A methionine, flanked on its helix by an isoleucine and two glutamates, marks the site this antibody Fv addresses on phosphoenolpyruvate--glycerone phosphotransferase from Bacillota. All structures and binding effects here come from computation and are not experimental findings.

Target sequence: MSTGILIVSHSEKLAQGLVELVSEMGNENVIIREAGGTSDGRLGTDAVRIQEALESSDFENCKSILIYCDLGSSIISSEMAIEMIDDDDLTEKIHLVDCPLVEGAFTGVVQASVTDDVDEIINVSKQARDMHKGDDA

Starting design: VH: EVQLVESGGGLVQPGGSLRLSCAASGFTFSLYAMHWVRQAPGKGLEWVAAIDPDDGDTYYADSVKGRFTISADTSKNTAYLQMNSLRAEDTAVYYCSRDESVLVLDVWGQGTLVTVSS VL: DIQMTQSPSSLSASVGDRVTITCRASQDDVKVVAWYQQKPGKAPKLLIYSNRRLHSGVPSRFSGSRSGTDFTLTISSLQPEDFATYYCQQQWDYPVTFGQGTKVEIK

Folding the sequences together gives this model.
């Protein structure tokens, strides 16, 4: 069963760049898409754009769909998008992962390439929160 | 801490003008839509106006269109409501609030009273 | 404009009671609603956004749900500090609109 990965960011270019980065670590079992920026290409978030990505045929055969976010409104817009979906079977598959965007998505894609156990994937992504980038506090 | 502080309320005669200010602190002002919501004595909440941070677009309730103007000065972290041609029915406590661009008013000021009376 | 019709306009309940407040949207495409609590002499505060997401610091006895155009706020076990007026607000479109409010009085 495939795992869906949706990257949500205030910046379409940032989201596209992260898709490019993590796609090197994925395989045919990991479907990676983005919903960054607004529908007209500006900075911001767009709950309708996120909803449309979640409902797309690209994810229709996924066991789980994991959303990775950068900033506050990307989280809220993703929560809104989930509430806007009427299909309960779809919404049960969707998980908003509480982790740093880049490190969490990267480790999540790596894990999703070897398992479809959503709890294992989420756990790996969450561990990224505790990683330090040097010794400075 | 995140704070919004309204000022500029007071007593004004019908047909008069008043400018309200909403001073913001503790967050990145330019990332939020700013809203004005009013409450007449003993009544419910009535949304008045908003200004979008992305493009500066403004939105108004029909009851105030043409008379009120919302604006923001990002260099001062302050939103404003210019109220012209005031009427008795504009008497209310005026609150400002912020919105993470999803129509969710998560932080409110304590309000400033505007009284429009002869 | 989207109208939000809130019921009841007031209610009295005892500590420990389950309280339900309903808000109906005038349009089918309204999918999401926020809920606010306001105590006398105070500004409103956000309780719930996007139907059922609790705002930070809000007790878990508050919950929300949607059924079609009906949106519900529930207090599972009313506490003395829950005496207040509650408002719904559609999160769908400008102009932003609120329900007319529900006053909850505790016996």
């Amino acid at each position: 069963m495939s795992t869906g990965i949706l990257i949500v960011s205030h910046s379409e270019k940032l989201a596209q760049g992260l898709v490019e980065l993590v796609s090197e670590m994925g395989n045919e079992n990991v479907i990676i898409r983005e919903a960054g920026g607004t529908s007209d290409g500006r900075l911001g978030t767009d709950a309708v754009r996120i909803q449309e990505a979640l409902e797309s045929s690209d994810f229709e055969n996924c066991k789980s769909i994991l959303i990775y976010c950068d900033l506050g409104s990307s989280i809220i817009s993703s929560e809104m998008a989930i509430e806007m979906i009427d299909d309960d079977d779809l919404t049960e598959k969707i998980h908003l992962v509480d982790c740093p965007l880049v490190e969490g998505a990267f480790t999540g894609v790596v894990q999703a390439s070897v398992t479809d156990d959503v709890d294992e994937i989420i756990n790996v992504s969450k561990q990224a929160r505790d990683m330090h980038k040097g010794d400075d506090a | 801490e995140v704070q919004l502080v309204e000022s500029g309320g007071g007593l004004v005669q019908p047909g008069g003008s008043l400018r309200l200010s909403c001073a913001a602190s503790g967050f990145t002002f330019s990332l939020y839509a700013m809203h004005w919501v009013r409450q007449a004595p003993g009544k419910g909440l009535e949304w008045v106006a908003a200004i979008d941070p992305d493009d500066g677009d403004t939105y108004y309730a029909d009851s105030v269109k043409g008379r009120f103007t919302i604006s923001a000065d990002t260099s001062k972290n302050t939103a404003y409501l210019q109220m012209n041609s005031l009427r008795a029915e504009d008497t209310a406590v005026y609150y400002c609030s912020r919105d993470e661009s999803v129509l969710v008013l998560d932080v409110w000021g304590q309000g400033t009273l505007v009284t429009v009376s002869s | 404009d989207i109208q939000m019709t809130q019921s009841p306009s007031s209610l009295s309940a005892s500590v420990g009671d389950r309280v339900t407040i309903t808000c109906r949207a005038s349009q089918d495409d309204v999918k999401v609603v926020a809920w606010y609590q306001q105590k006398p002499g105070k500004a409103p505060k956000l309780l719930i956004y996007s139907n059922r997401r609790l705002h930070s610091g809000v007790p878990s006895r508050f919950s929300g749900s949607r059924s079609g155009t009906d949106f519900t706020l529930t207090i599972s076990s009313l506490q003395p500090e829950d005496f207040a007026t509650y408002y719904c607000q559609q999160q769908w479109d400008y102009p932003v609109t609120f329900g007319q409010g529900t006053k909850v009085e505790i016996k």

Numbering runs sequentially along each chain rather than following an antibody scheme. At the start, the target's Ile76, Met80 and Met84 form a nonpolar strip under heavy-chain Val102 and light-chain Tyr49, Ser50, Lys31 and Trp92. The target's acidic Glu79, Glu83 and Asp86 face the light chain, while its Arg42 pairs with heavy-chain Asp55.

## Round 1: heavy-chain E100L, light-chain K31W

The binder is altered by heavy-chain E100L and light-chain K31W, and its predicted grip loosens sharply. Heavy-chain Glu100 originally rests on target Ser73, and light-chain Lys31 lies against target Met84 while pairing with Asp86. Tryptophan cannot keep that salt bridge, but the variant has no reliable pose, and neither edit can be singled out.

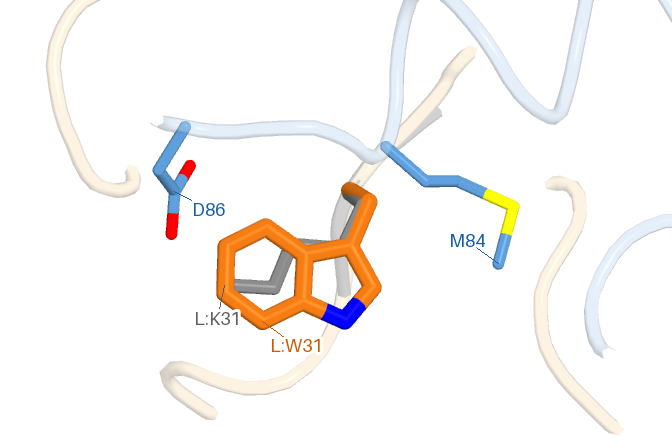
Light-chain K31W near target Met84 and Asp86, with the variant laid onto the earlier pose, the old side chain gray, the new one orange and target residues blue. The close-ups each come from a single predicted structure, whose polar contacts are dashed; some don't hold up in repeat predictions, and the text doesn't count them.

## Round 2: heavy-chain V104A

Swapping in heavy-chain V104A is predicted to leave a much weaker binder. This CDR-H3 valine makes no consistent target contact, yet with alanine the complex cannot be placed confidently. Contacts do not explain the loss; the valine may support the loop's shape.

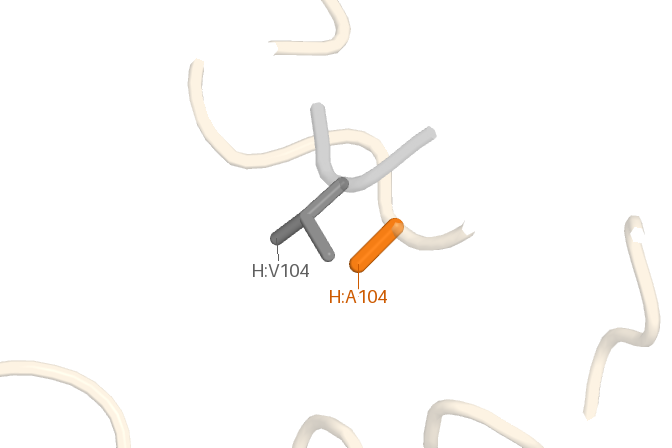
Heavy-chain V104A, with no target residue near enough to draw.

## Round 3: light-chain Y49N

Calculations indicate that light-chain Y49N is about neutral toward complex formation. The framework tyrosine lies against target Ile76 and Glu79, and asparagine keeps only its hydrogen bond to Glu79. Light-chain Arg53 loses its salt bridge to target Glu83, while heavy-chain Glu100 gains a hydrogen bond to target His10. The ring appears dispensable, but the starting design stays.

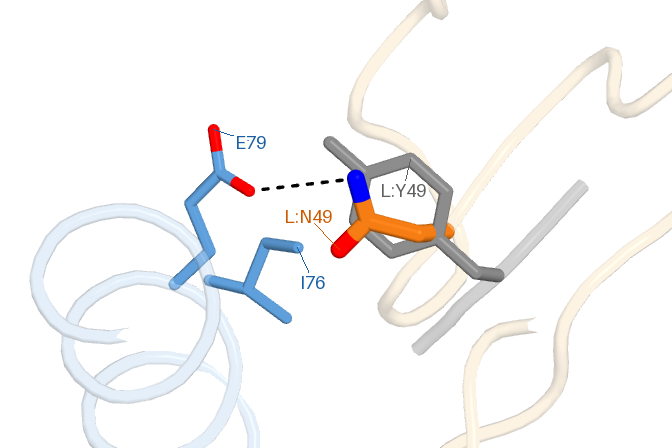
Light-chain Y49N beside target Ile76 and Glu79.

## Round 4: light-chain R52Y

Once light-chain R52Y is introduced, the modelled interaction weakens greatly. The CDR-L2 arginine lies along target Glu83 and forms a salt bridge with it. The tyrosine variant finds no dependable pose, plausibly because a neutral ring cannot replace that charge pairing.

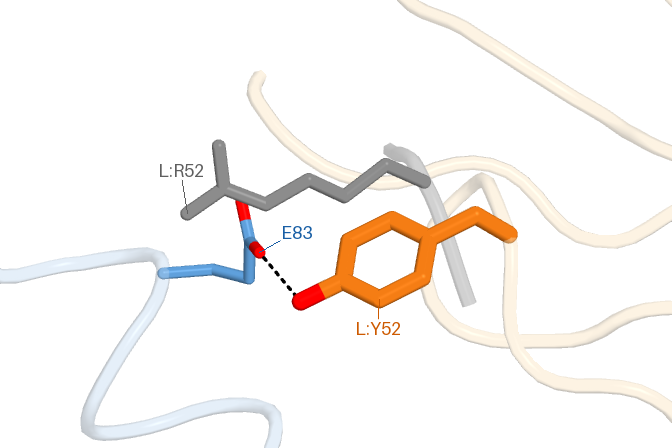
Light-chain R52Y beside target Glu83.

## Round 5: heavy-chain E100L, light-chain S50P

With heavy-chain E100L and light-chain S50P, predicted binding holds about steady. The leucine contacts target Ile76 in place of Ser73, and the proline extends serine's contact with target Met80 to Glu79 and Glu83. Light-chain Tyr49 lets go of target Glu79, and light-chain Arg53 switches to it from Glu83 as a salt-bridge partner. Gains and losses seem to cancel, and the pair is not kept.

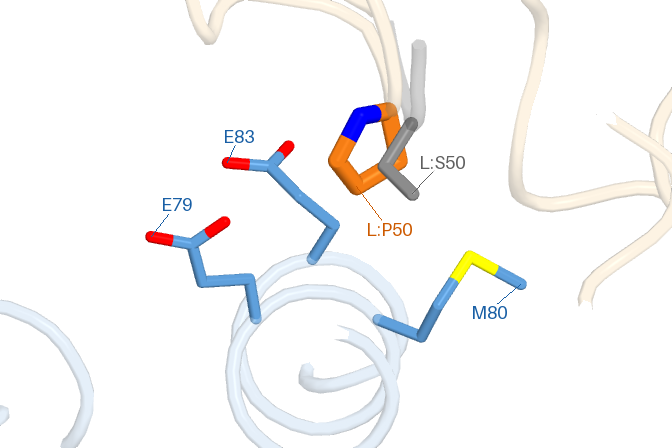
Light-chain S50P against target Glu79, Met80 and Glu83.

## Round 6: heavy-chain S101A

The binder is altered by heavy-chain S101A, and its predicted grip tightens. The CDR-H3 serine has no lasting contact, whereas alanine nestles against target Ser73 and Ile76. Light-chain Trp92 also reaches target Met80, though heavy-chain Val102 and light-chain Tyr49 leave Ile76. A small nonpolar group probably suits this spot better than a hydroxyl. This becomes the best design so far.

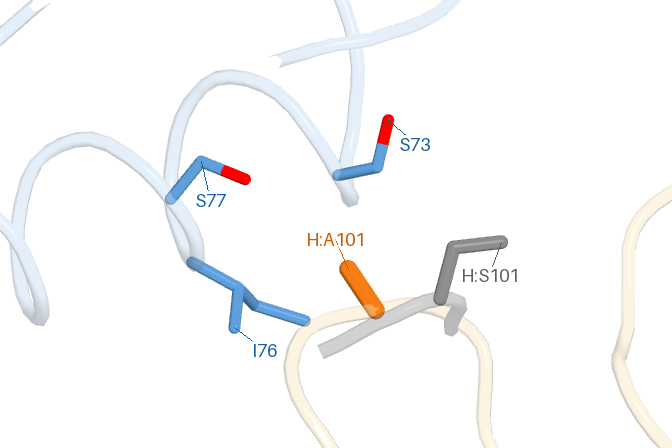
Heavy-chain S101A beside target Ser73, Ile76 and Ser77.

## Round 7: light-chain R52S

Swapping in light-chain R52S is expected to leave a weaker binder. Serine hydrogen-bonds to target Glu83 but gives up arginine's packing and salt bridge. A short neutral donor appears to be an incomplete substitute, even with light-chain Tyr49 back on target Ile76.

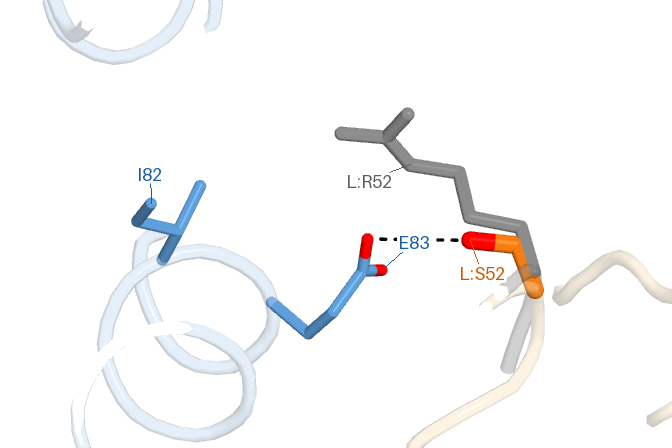
Light-chain R52S near target Ile82 and Glu83.

## Round 8: heavy-chain D55Y, light-chain Y49R

Calculations indicate that heavy-chain D55Y with light-chain Y49R favors complex formation. In CDR-H2, the aspartate by now only grazes target Arg42, and tyrosine packs against it. The new arginine turns a hydrogen bond to target Glu79 into a salt bridge and also contacts Ile76. Heavy-chain Val102 and Val104 settle on target Ile76, while heavy-chain Glu100 leaves Gly72 and Ser73. Either edit could account for the gain, and both are carried forward.

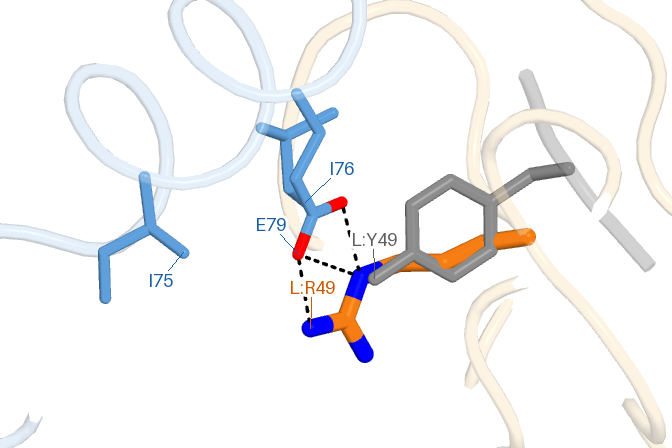
Light-chain Y49R near target Ile75, Ile76 and Glu79.

## Round 9: light-chain R49H and Q91L

Once light-chain R49H and Q91L are introduced, the modelled interaction strengthens. Histidine keeps the contact with target Ile76 but drops the Glu79 salt bridge. In CDR-L3, leucine packs against target Met80, which glutamine only brushes, a natural match of nonpolar side chains. CDR-H3 loses some contact with target Ile76, and heavy-chain Glu100 returns to Gly72 and Ser73. The edits' shares are unresolved, and both enter the best design so far.

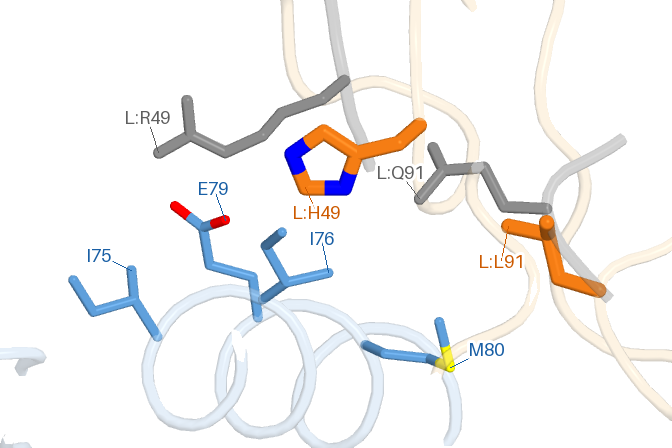
Light-chain R49H and Q91L near target Ile76, Glu79 and Met80.

## Round 10: heavy-chain Y55N, light-chain R52K

With heavy-chain Y55N and light-chain R52K, predicted binding weakens. Asparagine still touches target Arg42 but lacks tyrosine's hydrogen bond to the Leu43 backbone. Lysine preserves both packing and salt bridge at target Glu83, while light-chain Val32 slips off target Met80. The lost backbone bond is a plausible cause, though lysine may contribute.

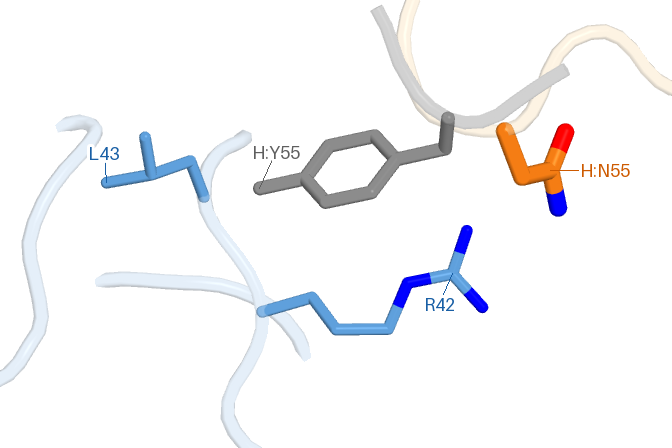
Heavy-chain Y55N beside target Arg42 and Leu43.

## Round 11: heavy-chain L31Y, light-chain S50D

The binder is altered by heavy-chain L31Y and light-chain S50D, and its predicted grip loosens markedly. The CDR-H1 leucine has no stable contact, and tyrosine merely skims target Leu71. Aspartate keeps serine's contact with target Met80 and bonds to its backbone, but brings negative charge close to Glu79. Repulsion is the likelier explanation, although neither edit is tested alone.

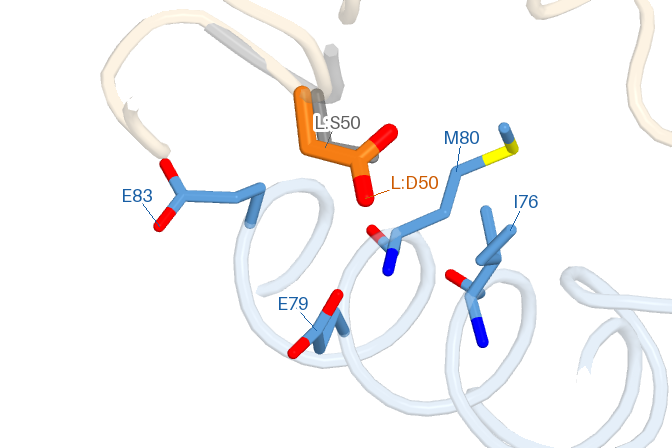
Light-chain S50D among target Ile76, Glu79, Met80 and Glu83.

## Round 12: light-chain V32T and R52L

Swapping in light-chain V32T and R52L is predicted to leave a far weaker binder. In CDR-L1, threonine retains valine's contact with target Met80 and adds Glu83. Leucine makes no persistent contact where arginine holds target Glu83, and light-chain Arg53 loses its bridge there too. Leaving this carboxylate without positive partners probably explains much of the decline.

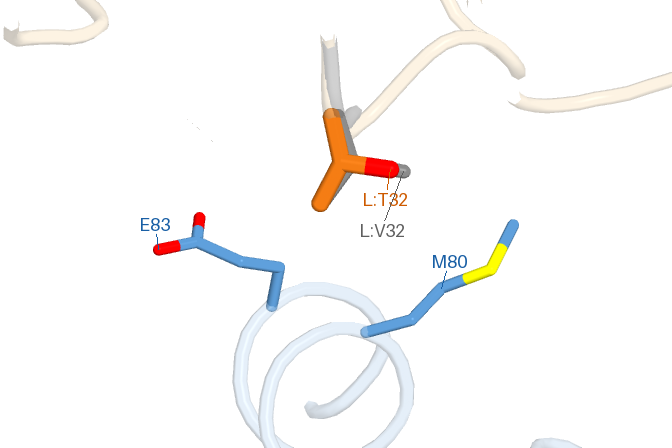
Light-chain V32T near target Met80 and Glu83, with the old binder laid onto the new pose.

## Round 13: heavy-chain Y55W, light-chain R52H

Calculations indicate that heavy-chain Y55W with light-chain R52H strongly disfavors complex formation. Tryptophan covers target Arg42 and Leu43 but loses tyrosine's backbone hydrogen bond. Histidine offers target Glu83 a hydrogen bond in place of a salt bridge, and the bridge from light-chain Arg53 also disappears. Both edits remove polar interactions, so both may matter.

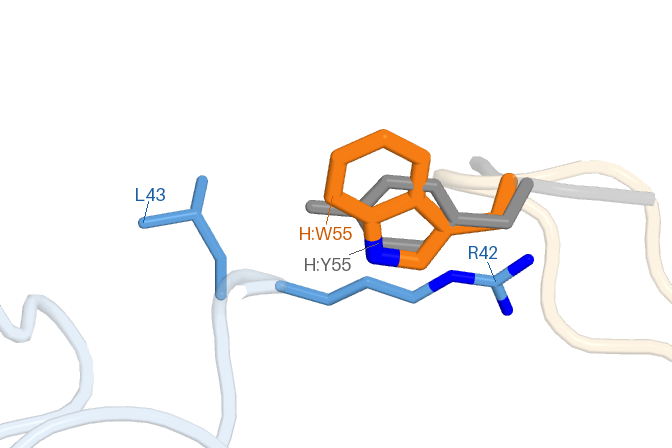
Heavy-chain Y55W against target Arg42 and Leu43.

## Round 14: heavy-chain Y55N and E100Y

Once heavy-chain Y55N and E100Y are introduced, the modelled interaction weakens substantially. This time asparagine holds neither target Arg42 nor Leu43. The new tyrosine lies on target Gly72 and Ile76, giving up glutamate's packing and backbone hydrogen bond at Ser73. Light-chain Lys31 also loses its salt bridge to target Asp86. The added ring seemingly cannot offset these scattered losses.

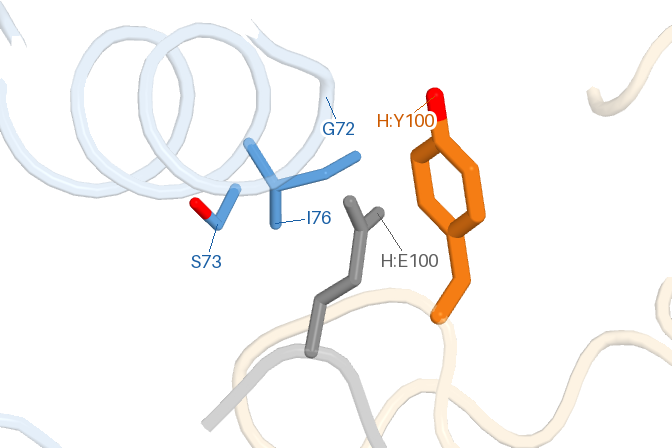
Heavy-chain E100Y near target Gly72, Ser73 and Ile76.

## Round 15: light-chain S50R and R53Q

With light-chain S50R and R53Q, predicted binding falls steeply. The new arginine keeps serine's contact with target Met80 and forms a salt bridge with Glu79. Glutamine, however, abandons the old arginine's packing on target Glu79 and its bridge to Glu83. Net charge is unchanged, which suggests that placement matters, or that arginine is too bulky in serine's place.

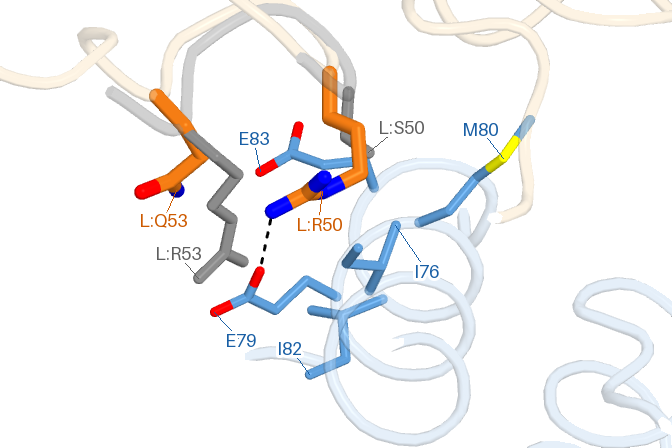
Light-chain S50R and R53Q near target Glu79, Met80 and Glu83.

## Round 16: heavy-chain V102E

The binder is altered by heavy-chain V102E, and its predicted grip tightens. Valine offers only nonpolar contact with target Ile76 and Met80. Glutamate stays against Met80, reaches target Ala47 and Ser77, and hydrogen-bonds to the Ala47 backbone and to Ser77. Heavy-chain Ala101 takes over contact with target Ile76. Well-placed donors probably make this carboxylate welcome on an otherwise acidic surface. The edit joins the best design so far.

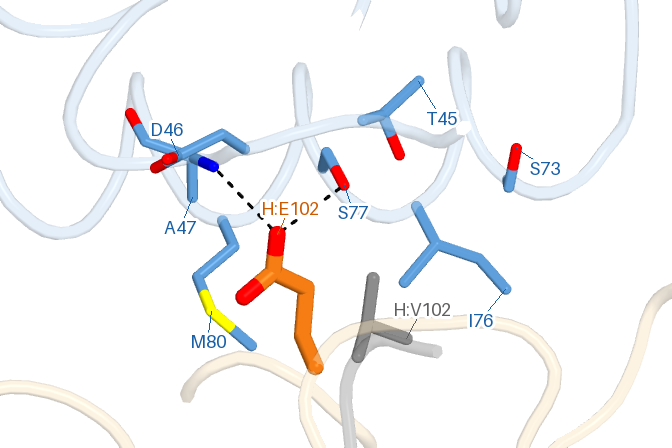
Heavy-chain V102E near target Ala47, Ile76, Ser77 and Met80.

## Round 17: heavy-chain A101L

Swapping in heavy-chain A101L is expected to leave a much weaker binder. Alanine touches target Ser73 and Ile76, while leucine retains only Ser73. Less contact from a larger side chain suggests a space too tight for it, with the loop possibly pushed aside.

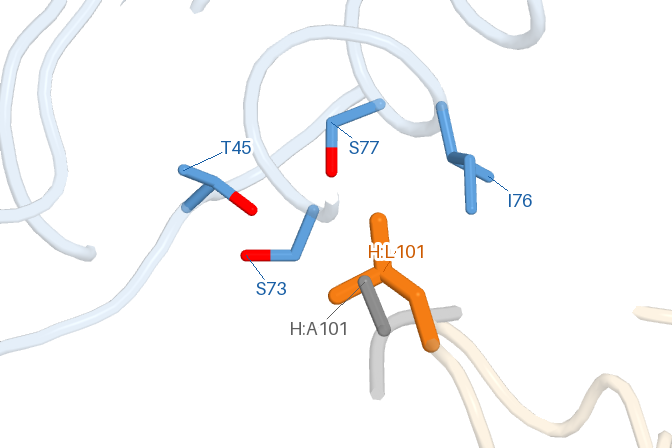
Heavy-chain A101L near target Thr45, Ser73, Ile76 and Ser77.

The best design overall comes from round 16. It carries heavy-chain D55Y, S101A and V102E and light-chain Y49H and Q91L, and is predicted to bind far better than the start, with a confidently modelled interface.

Final design: VH: EVQLVESGGGLVQPGGSLRLSCAASGFTFSLYAMHWVRQAPGKGLEWVAAIDPDYGDTYYADSVKGRFTISADTSKNTAYLQMNSLRAEDTAVYYCSRDEAELVLDVWGQGTLVTVSS VL: DIQMTQSPSSLSASVGDRVTITCRASQDDVKVVAWYQQKPGKAPKLLIHSNRRLHSGVPSRFSGSRSGTDFTLTISSLQPEDFATYYCQQLWDYPVTFGQGTKVEIK

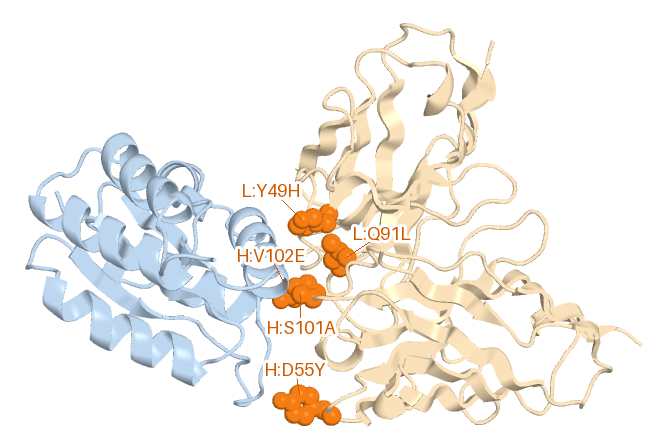
The whole final complex, with the target pale blue, the binder pale orange and side chains that differ from the start as orange spheres.

At the target's acidic edge, the predictions favor long, positive side chains: light-chain Arg52 and Arg53 for Glu83, and light-chain Lys31 and Arg66 for Asp86. Every variant replacing light-chain Arg52 fares worse, although the lysine, leucine and histidine versions each carry a second edit. Light-chain position 49 is more tolerant, and its final histidine contacts target Ile76 and hydrogen-bonds to Glu79.

Over target Met80 and Met84, the favored design places nonpolar light-chain Val32, Leu91 and Trp92. From the heavy chain, the predictions favor a small Ala101 against target Ser73 and Ile76, and Glu102 bonded to target Ala47 and Ser77. They also favor designs with heavy-chain Tyr55 lying on target Arg42 and bonding to the Leu43 backbone. Heavy-chain Glu100 bonds to the target's Ser73 backbone, though leucine is tolerated there in one pairing.

The predictions argue against enlarging heavy-chain Ala101, trimming heavy-chain Val104 to alanine, or stripping positive partners from target Glu83. Less certainly, they also disfavor an acid at light-chain position 50, next to target Glu79.